# Fitting a minibinder to an edge of Bsph_1225

How does a small protein hold on to a surface that mixes exposed backbone, hydrophobic side chains and acidic loops? Covering hydrophobic groups is generally favorable, but every polar group taken out of water needs a new partner. That is the problem we face on the UPF0738 protein Bsph_1225 from Lysinibacillus sphaericus.

Here is the target: MRKIYTIETSNFEQDQLHFSLNDNEVNLQLKPAGQLIADSDDFAFIYLLDAGEDYHYLRFPPSSWENLVHILQKKKDPILRINDEAIELINFYDELEMLVYNIEGNYNYGAEFVQTVEQHFKAILAE

And here is our starting minibinder, of 64 residues: MEARAYIDPDDPDKVIVEVDDGNRKTVIAGKNQLKRVPFEDEDGNEFEVTVVVRNGEVIDVDVS

Backbone model:
Amino acid sequence: MRKIYTIETSNFEQDQLHFSLNDNEVNLQLKPAGQLIADSDDFAFIYLLDAGEDYHYLRFPPSSWENLVHILQKKKDPILRINDEAIELINFYDELEMLVYNIEGNYNYGAEFVQTVEQHFKAILAE
Amino acid sequence: MEARAYIDPDDPDKVIVEVDDGNRKTVIAGKNQLKRVPFEDEDGNEFEVTVVVRNGEVIDVDVS
Repeated sequence: MRKIYTIETSNFEQDQLHFSLNDNEVNLQLKPAGQLIADSDDFAFIYLLDAGEDYHYLRFPPSSWENLVHILQKKKDPILRINDEAIELINFYDELEMLVYNIEGNYNYGAEFVQTVEQHFKAILAE
Repeated sequence: MEARAYIDPDDPDKVIVEVDDGNRKTVIAGKNQLKRVPFEDEDGNEFEVTVVVRNGEVIDVDVS
């Protein structure tokens, strides 16, 4: 089973969002894979982290989606702070923008998930 | 238990998931989506195959 990290806290610093979490299993160097996907069954966005042999999954639950809207408004990739490391999540803004528009009205992602994304991201989609 | 997944050559919206016991399922997915596909082994124990689709291609398959 792939390792999943769920965002715990966040704060803004100079118009850049910093997501924070702690995990006692993170002893290897994680690289940002620059890819975001939807997890419609668990109502989340997943950013892929390259852990060498496998991907690890950085999970953004609905409680974090207000922060994702801010990322799209500020147009700046966020920083992941995990333990004592800081990782810039490259491509995050571009991937999130593409994905939100790709999901809009596309019920291949599942109708309930699509409607939930449309509701949370309506400020972006109305632009 | 091992599994594989690939895009249906006749329908790019469908992912075919096959397990080594011969069971297979087809699910609909978006082009950038994680899907969890439930299966049962021959003893009736439940397990899942997680499939990650990226830009319309399967890039990761995991059995849990």

All the structures and binding effects we discuss are inferred by computation, not observed. Each trial alters the best design so far, which we call the template.

## Trial 1: R36K and N55R

We begin with R36K, in the binder's fourth strand, and N55R, in a loop, a pair predicted to weaken binding. Lys36 keeps arginine's salt bridge to the target's Asp39 and adds Asp42, while Arg55 reaches the target's Glu95. Meanwhile, the binder's Asp62 and Ser64 lose contacts at the target's N-terminus. Those losses may outweigh the new charge pairs, but we cannot blame either change alone. The starting design remains the template.

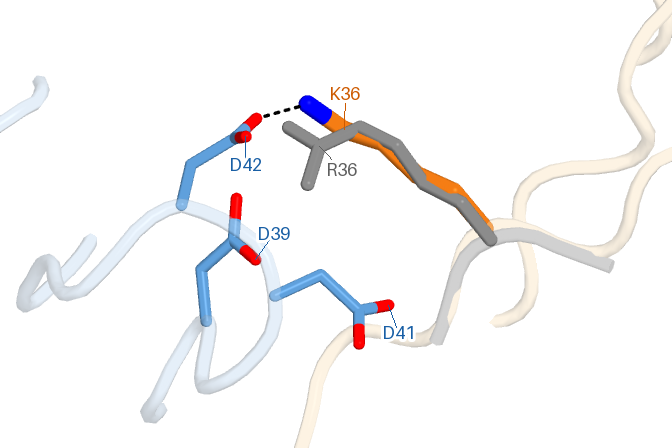
R36K, with the old side chain gray, the new one orange, and target residues Asp39, Asp41 and Asp42 blue. In every panel, a dashed line is a polar contact in that particular model; some don't hold up in repeat predictions, and the text doesn't count them.

## Trial 2: K31P and R54H

K31P, in a loop, and R54H, in the fifth strand, are predicted to boost binding greatly. Lys31 makes a backbone hydrogen bond to the target's Tyr109, whereas proline rests against that residue. His54 trades arginine's salt bridge with the target's Glu95 for a hydrogen bond, and touches Ile37 as well as Gln35. A stiffer loop and closer packing are both plausible explanations. We carry both changes forward.

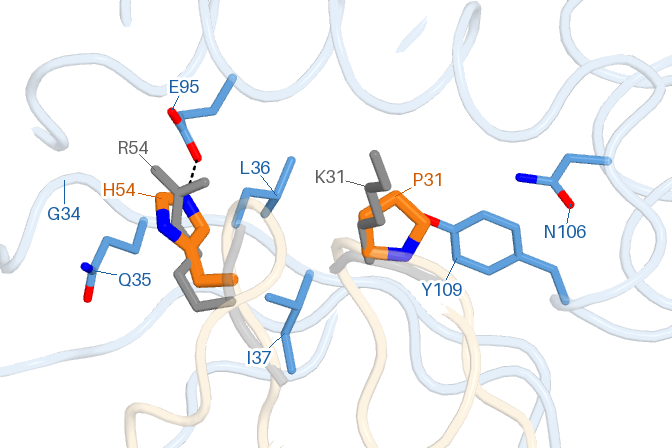
R54H and K31P, with target residues including Gln35, Ile37, Glu95 and Tyr109.

## Trial 3: R36Y, H54N, D60Y and S64F

The strand changes R36Y, H54N, D60Y and S64F are expected to hurt badly. Tyr36 gives up salt bridges to the target's Asp39 and Asp42, and Tyr60 loses polar links to the target's Arg2 and Tyr57. Asn54 no longer reaches the target's Ile37 or Glu95. The aromatic rings all find surfaces to lie against, but apparently that does not compensate. We keep the template.

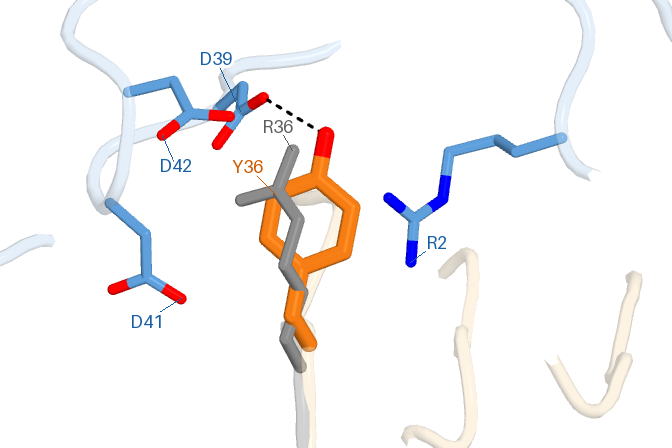
R36Y beside the target's Arg2, Asp39, Asp41 and Asp42.

## Trial 4: K35L and R36K

In the fourth strand, K35L and R36K are predicted to be neutral. Binder position 35 has no lasting target contact with either side chain, and Lys36 reproduces arginine's salt bridges to the target's Asp39 and Asp42. One cation seems to stand in for another, and neither change is kept.

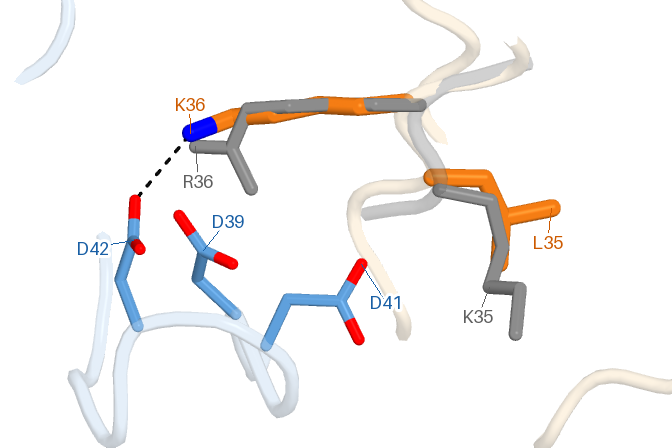
R36K and K35L, with the target's Asp39, Asp41 and Asp42.

## Trial 5: Q33L

Q33L, in the same strand, is predicted to be harmless. Gln33 hydrogen-bonds to the target's Ser40 and leans on Tyr109. Leucine cannot make that bond, but lies against the target's Ala38, Ser40 and Tyr109. Packing appears to replace polar contact about evenly, so the template stands.

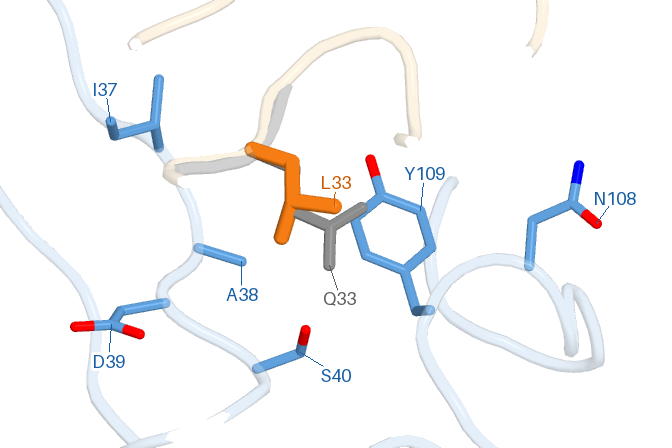
Q33L among target residues including Ala38, Ser40 and Tyr109.

## Trial 6: P31L, I59W, V61Y and D62E

Now the loop change P31L joins I59W, V61Y and D62E in the sixth strand, and the set is predicted to diminish binding sharply. Leu31 exchanges proline's packing against the target's Tyr109 for a backbone hydrogen bond. Tyr61 and Glu62 lose backbone-mediated hydrogen bonds with the target's Arg2, though the salt bridge survives. Trp59 gains a hydrogen bond to the target's Gln35, yet the added bulk may unseat this strand. None of these goes forward.

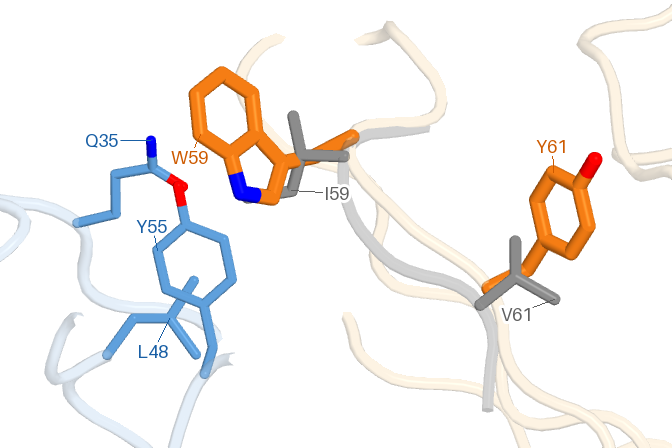
I59W and V61Y, with the target's Gln35, Leu48 and Tyr55.

## Trial 7: H54K

On its own, H54K is predicted to be neutral. Lysine loses histidine's contact with the target's Ile37, but forms a salt bridge with Glu95 and a hydrogen bond to the backbone of Leu36. This spot seems to accept different donors that can reach the acid. The template keeps His54.

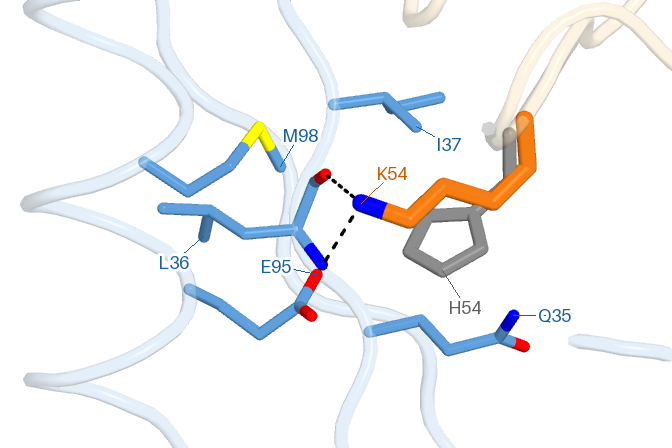
H54K near the target's Gln35, Leu36, Ile37 and Glu95.

## Trial 8: E2K and R36K

E2K, near the binder's N-terminus, and R36K are together expected to hurt slightly. Binder position 2 has no stable target partner before or after. Lys36 holds the target's Asp42 but lets go of Asp39, a modest difference that does not clearly explain the result. The template is unchanged.

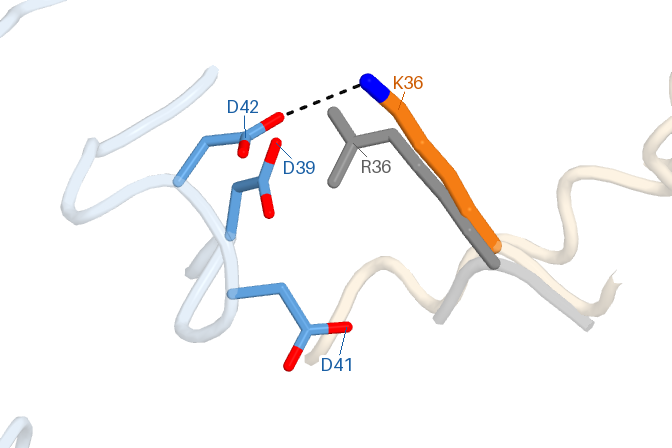
R36K beside the target's Asp39, Asp41 and Asp42.

## Trial 9: I28P, V52I, H54K and S64D

Combining I28P, V52I, H54K and S64D is predicted to be strongly deleterious. Pro28 largely loses isoleucine's contact with the target's Asn108, and Asp64 only grazes the target's Met1. Ile52 gains contact with the target's Tyr57, but the binder's Asp60 loses its hydrogen bond to that residue. Lys54 behaves as it does alone, so suspicion falls on the other changes. Proline, lacking an amide hydrogen, could disturb the third strand. We discard the set.

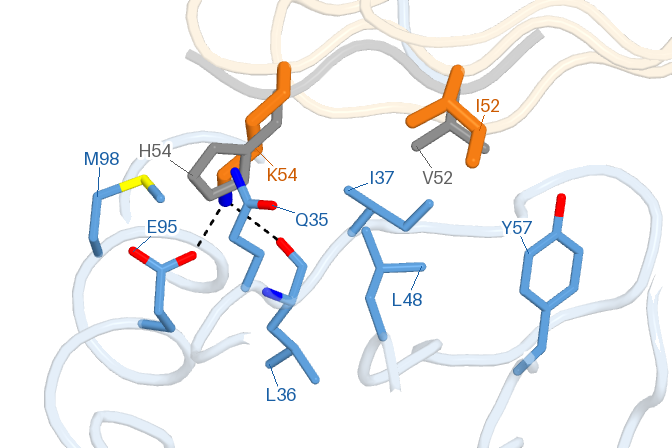
H54K and V52I, with target residues including Gln35, Ile37, Tyr57 and Glu95.

## Trial 10: N55R

The loop change N55R is predicted to strengthen binding slightly. Asparagine merely brushes the target's Met98, whereas the longer arginine lies against it and forms a salt bridge with Glu95. Its hydrocarbon stem and charged tip seem well matched to this helix. The same change belongs to the unfavorable pair in trial 1, so context may matter. Arg55 enters the template.

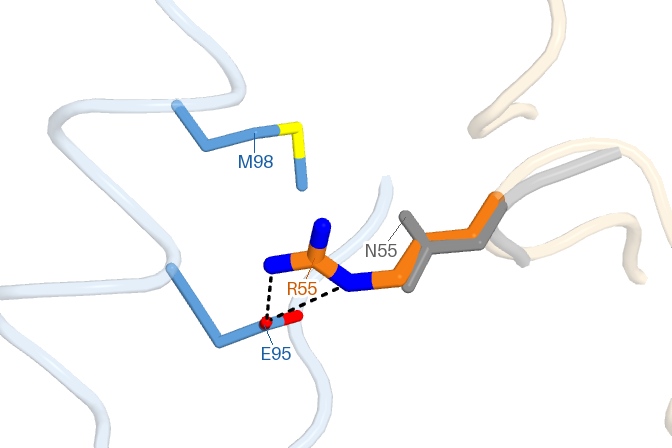
N55R with the target's Glu95 and Met98.

## Trial 11: P31N, N32F, Q33V and D62Y

Together, P31N, N32F, Q33V and D62Y are predicted to be harmful. Asn31 loses proline's packing. Next along the loop, Phe32 keeps its backbone bonds but cannot make asparagine's side-chain hydrogen bonds to the target's Asn102 and Tyr109. Val33 drops the bond to the target's Ser40, and Tyr62 the salt bridge to the target's Arg2. The binder's Leu34 also leaves its usual partners, suggesting a wider disturbance. The template stays.

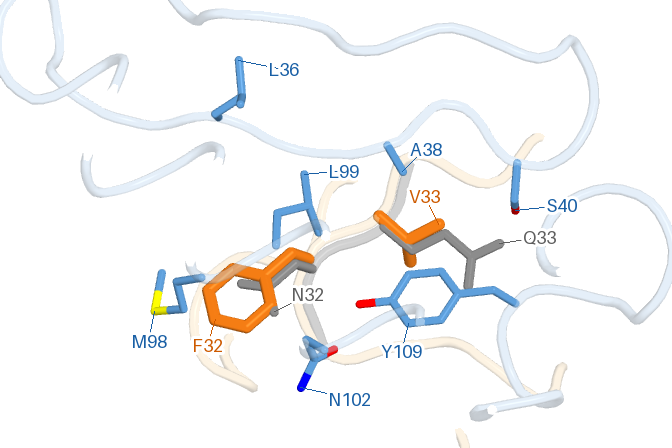
N32F and Q33V, with target residues including Ala38, Ser40, Asn102 and Tyr109.

## Trial 12: N32V, R36H, H54S and D62E

N32V, R36H, H54S and D62E are predicted to weaken binding greatly. Val32 forfeits side-chain hydrogen bonds to the target's Asn102 and Tyr109. His36 offers the target's acidic loop hydrogen bonds in place of a salt bridge. Ser54 falls short of the target's Ile37 and Glu95, and Glu62 leaves the target's Met1. These losses may add up, but we cannot separate them. Nothing is kept.

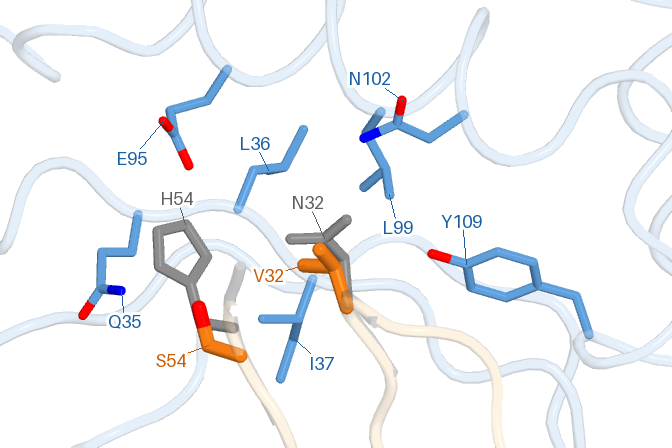
N32V and H54S, with target residues including Ile37, Glu95, Asn102 and Tyr109.

## Trial 13: M1P, D11N, V15A and G30A

The loop changes M1P, D11N and G30A, with V15A in the second strand, are predicted to be slightly beneficial. Only Ala30 makes sustained contact, settling against the target's Asn108 and Tyr109, which glycine hardly meets. The others could act indirectly through the binder's fold. All four join the template.

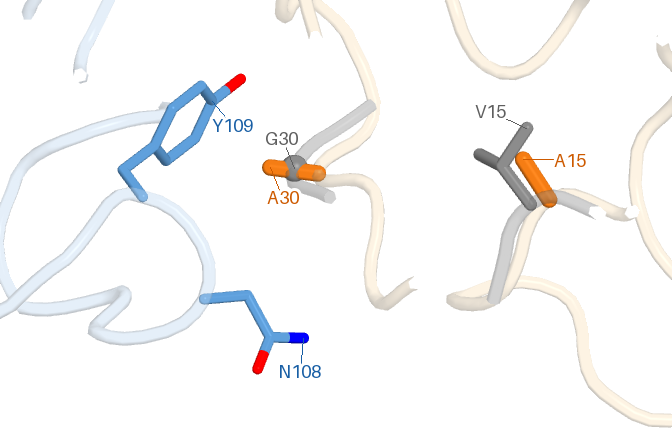
G30A and V15A, with the target's Asn108 and Tyr109.

## Trial 14: R36K

Taken alone, R36K is expected neither to help nor to hurt. Arginine's salt bridge to the target's Asp39 disappears, and lysine finds no lasting partner. That particular bridge therefore seems dispensable, at least while the positive charge remains. We retain Arg36.

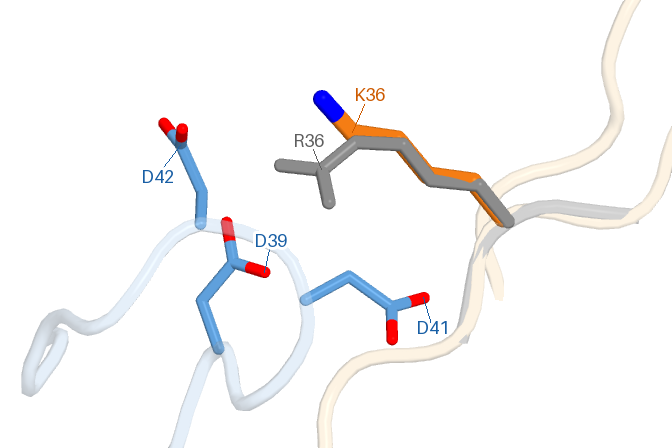
R36K with target residues Asp39, Asp41 and Asp42.

## Trial 15: A30G

The reversal A30G is predicted to be neutral. Glycine loses most of alanine's contact with the target's Asn108 and Tyr109, while the binder's Asp13 and Gln33 pick up contacts with that same asparagine. So the methyl group alone does not seem to explain the gain in trial 13. Ala30 stays.

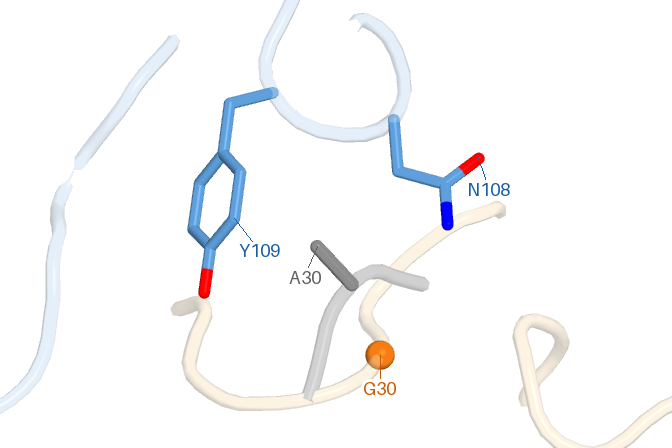
A30G beside the target's Asn108 and Tyr109.

## Trial 16: R36K and E40V

R36K and E40V, both in the fourth strand, are predicted to be harmless. Lys36 pairs with the target's Asp42 where arginine pairs with Asp39, and binder position 40 engages the target in neither form. One acidic partner seems as good as the other, and the template holds.

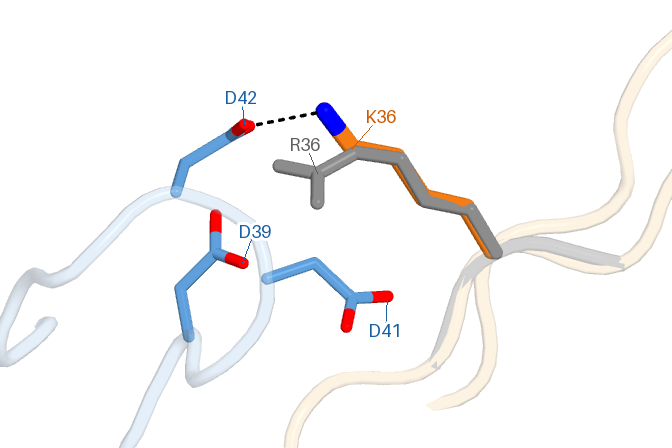
R36K near the target's Asp39, Asp41 and Asp42.

## What this target wants from a binder

Our best design overall is: PEARAYIDPDNPDKAIVEVDDGNRKTVIAAPNQLKRVPFEDEDGNEFEVTVVVHRGEVIDVDVS

It carries M1P, D11N, V15A, G30A, K31P, R54H and N55R, which together are predicted to strengthen binding greatly over the start. The largest step comes from K31P and R54H as a pair.

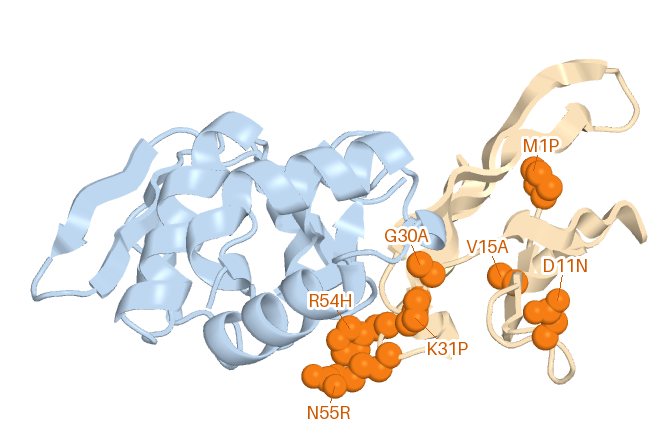
The whole final complex, with the target pale blue, the binder pale orange and side chains that differ from the start as orange spheres.

The predictions favor a binder whose Asn32 and Leu34 pair with the backbone of the target's Ala38, while its hydrophobic Leu34 and Val52 cover the target's Ile37. Beside the target's Tyr109, they favor proline at binder position 31 and a hydrogen-bonding amide at 32. Facing the target's Glu95, they favor histidine or lysine at binder position 54 and, modestly, arginine at 55. Aspartates at binder positions 60 and 62 complement the target's Arg2.

There is predicted freedom at binder position 33, for glutamine or leucine, at 36, for arginine or lysine, and at 30, for alanine or glycine. The warnings are less certain, because they come from combined changes: avoid crowding the sixth strand with aromatics, putting proline in the third strand, making position 32 hydrophobic, or shortening position 54 until it cannot reach its acidic partner.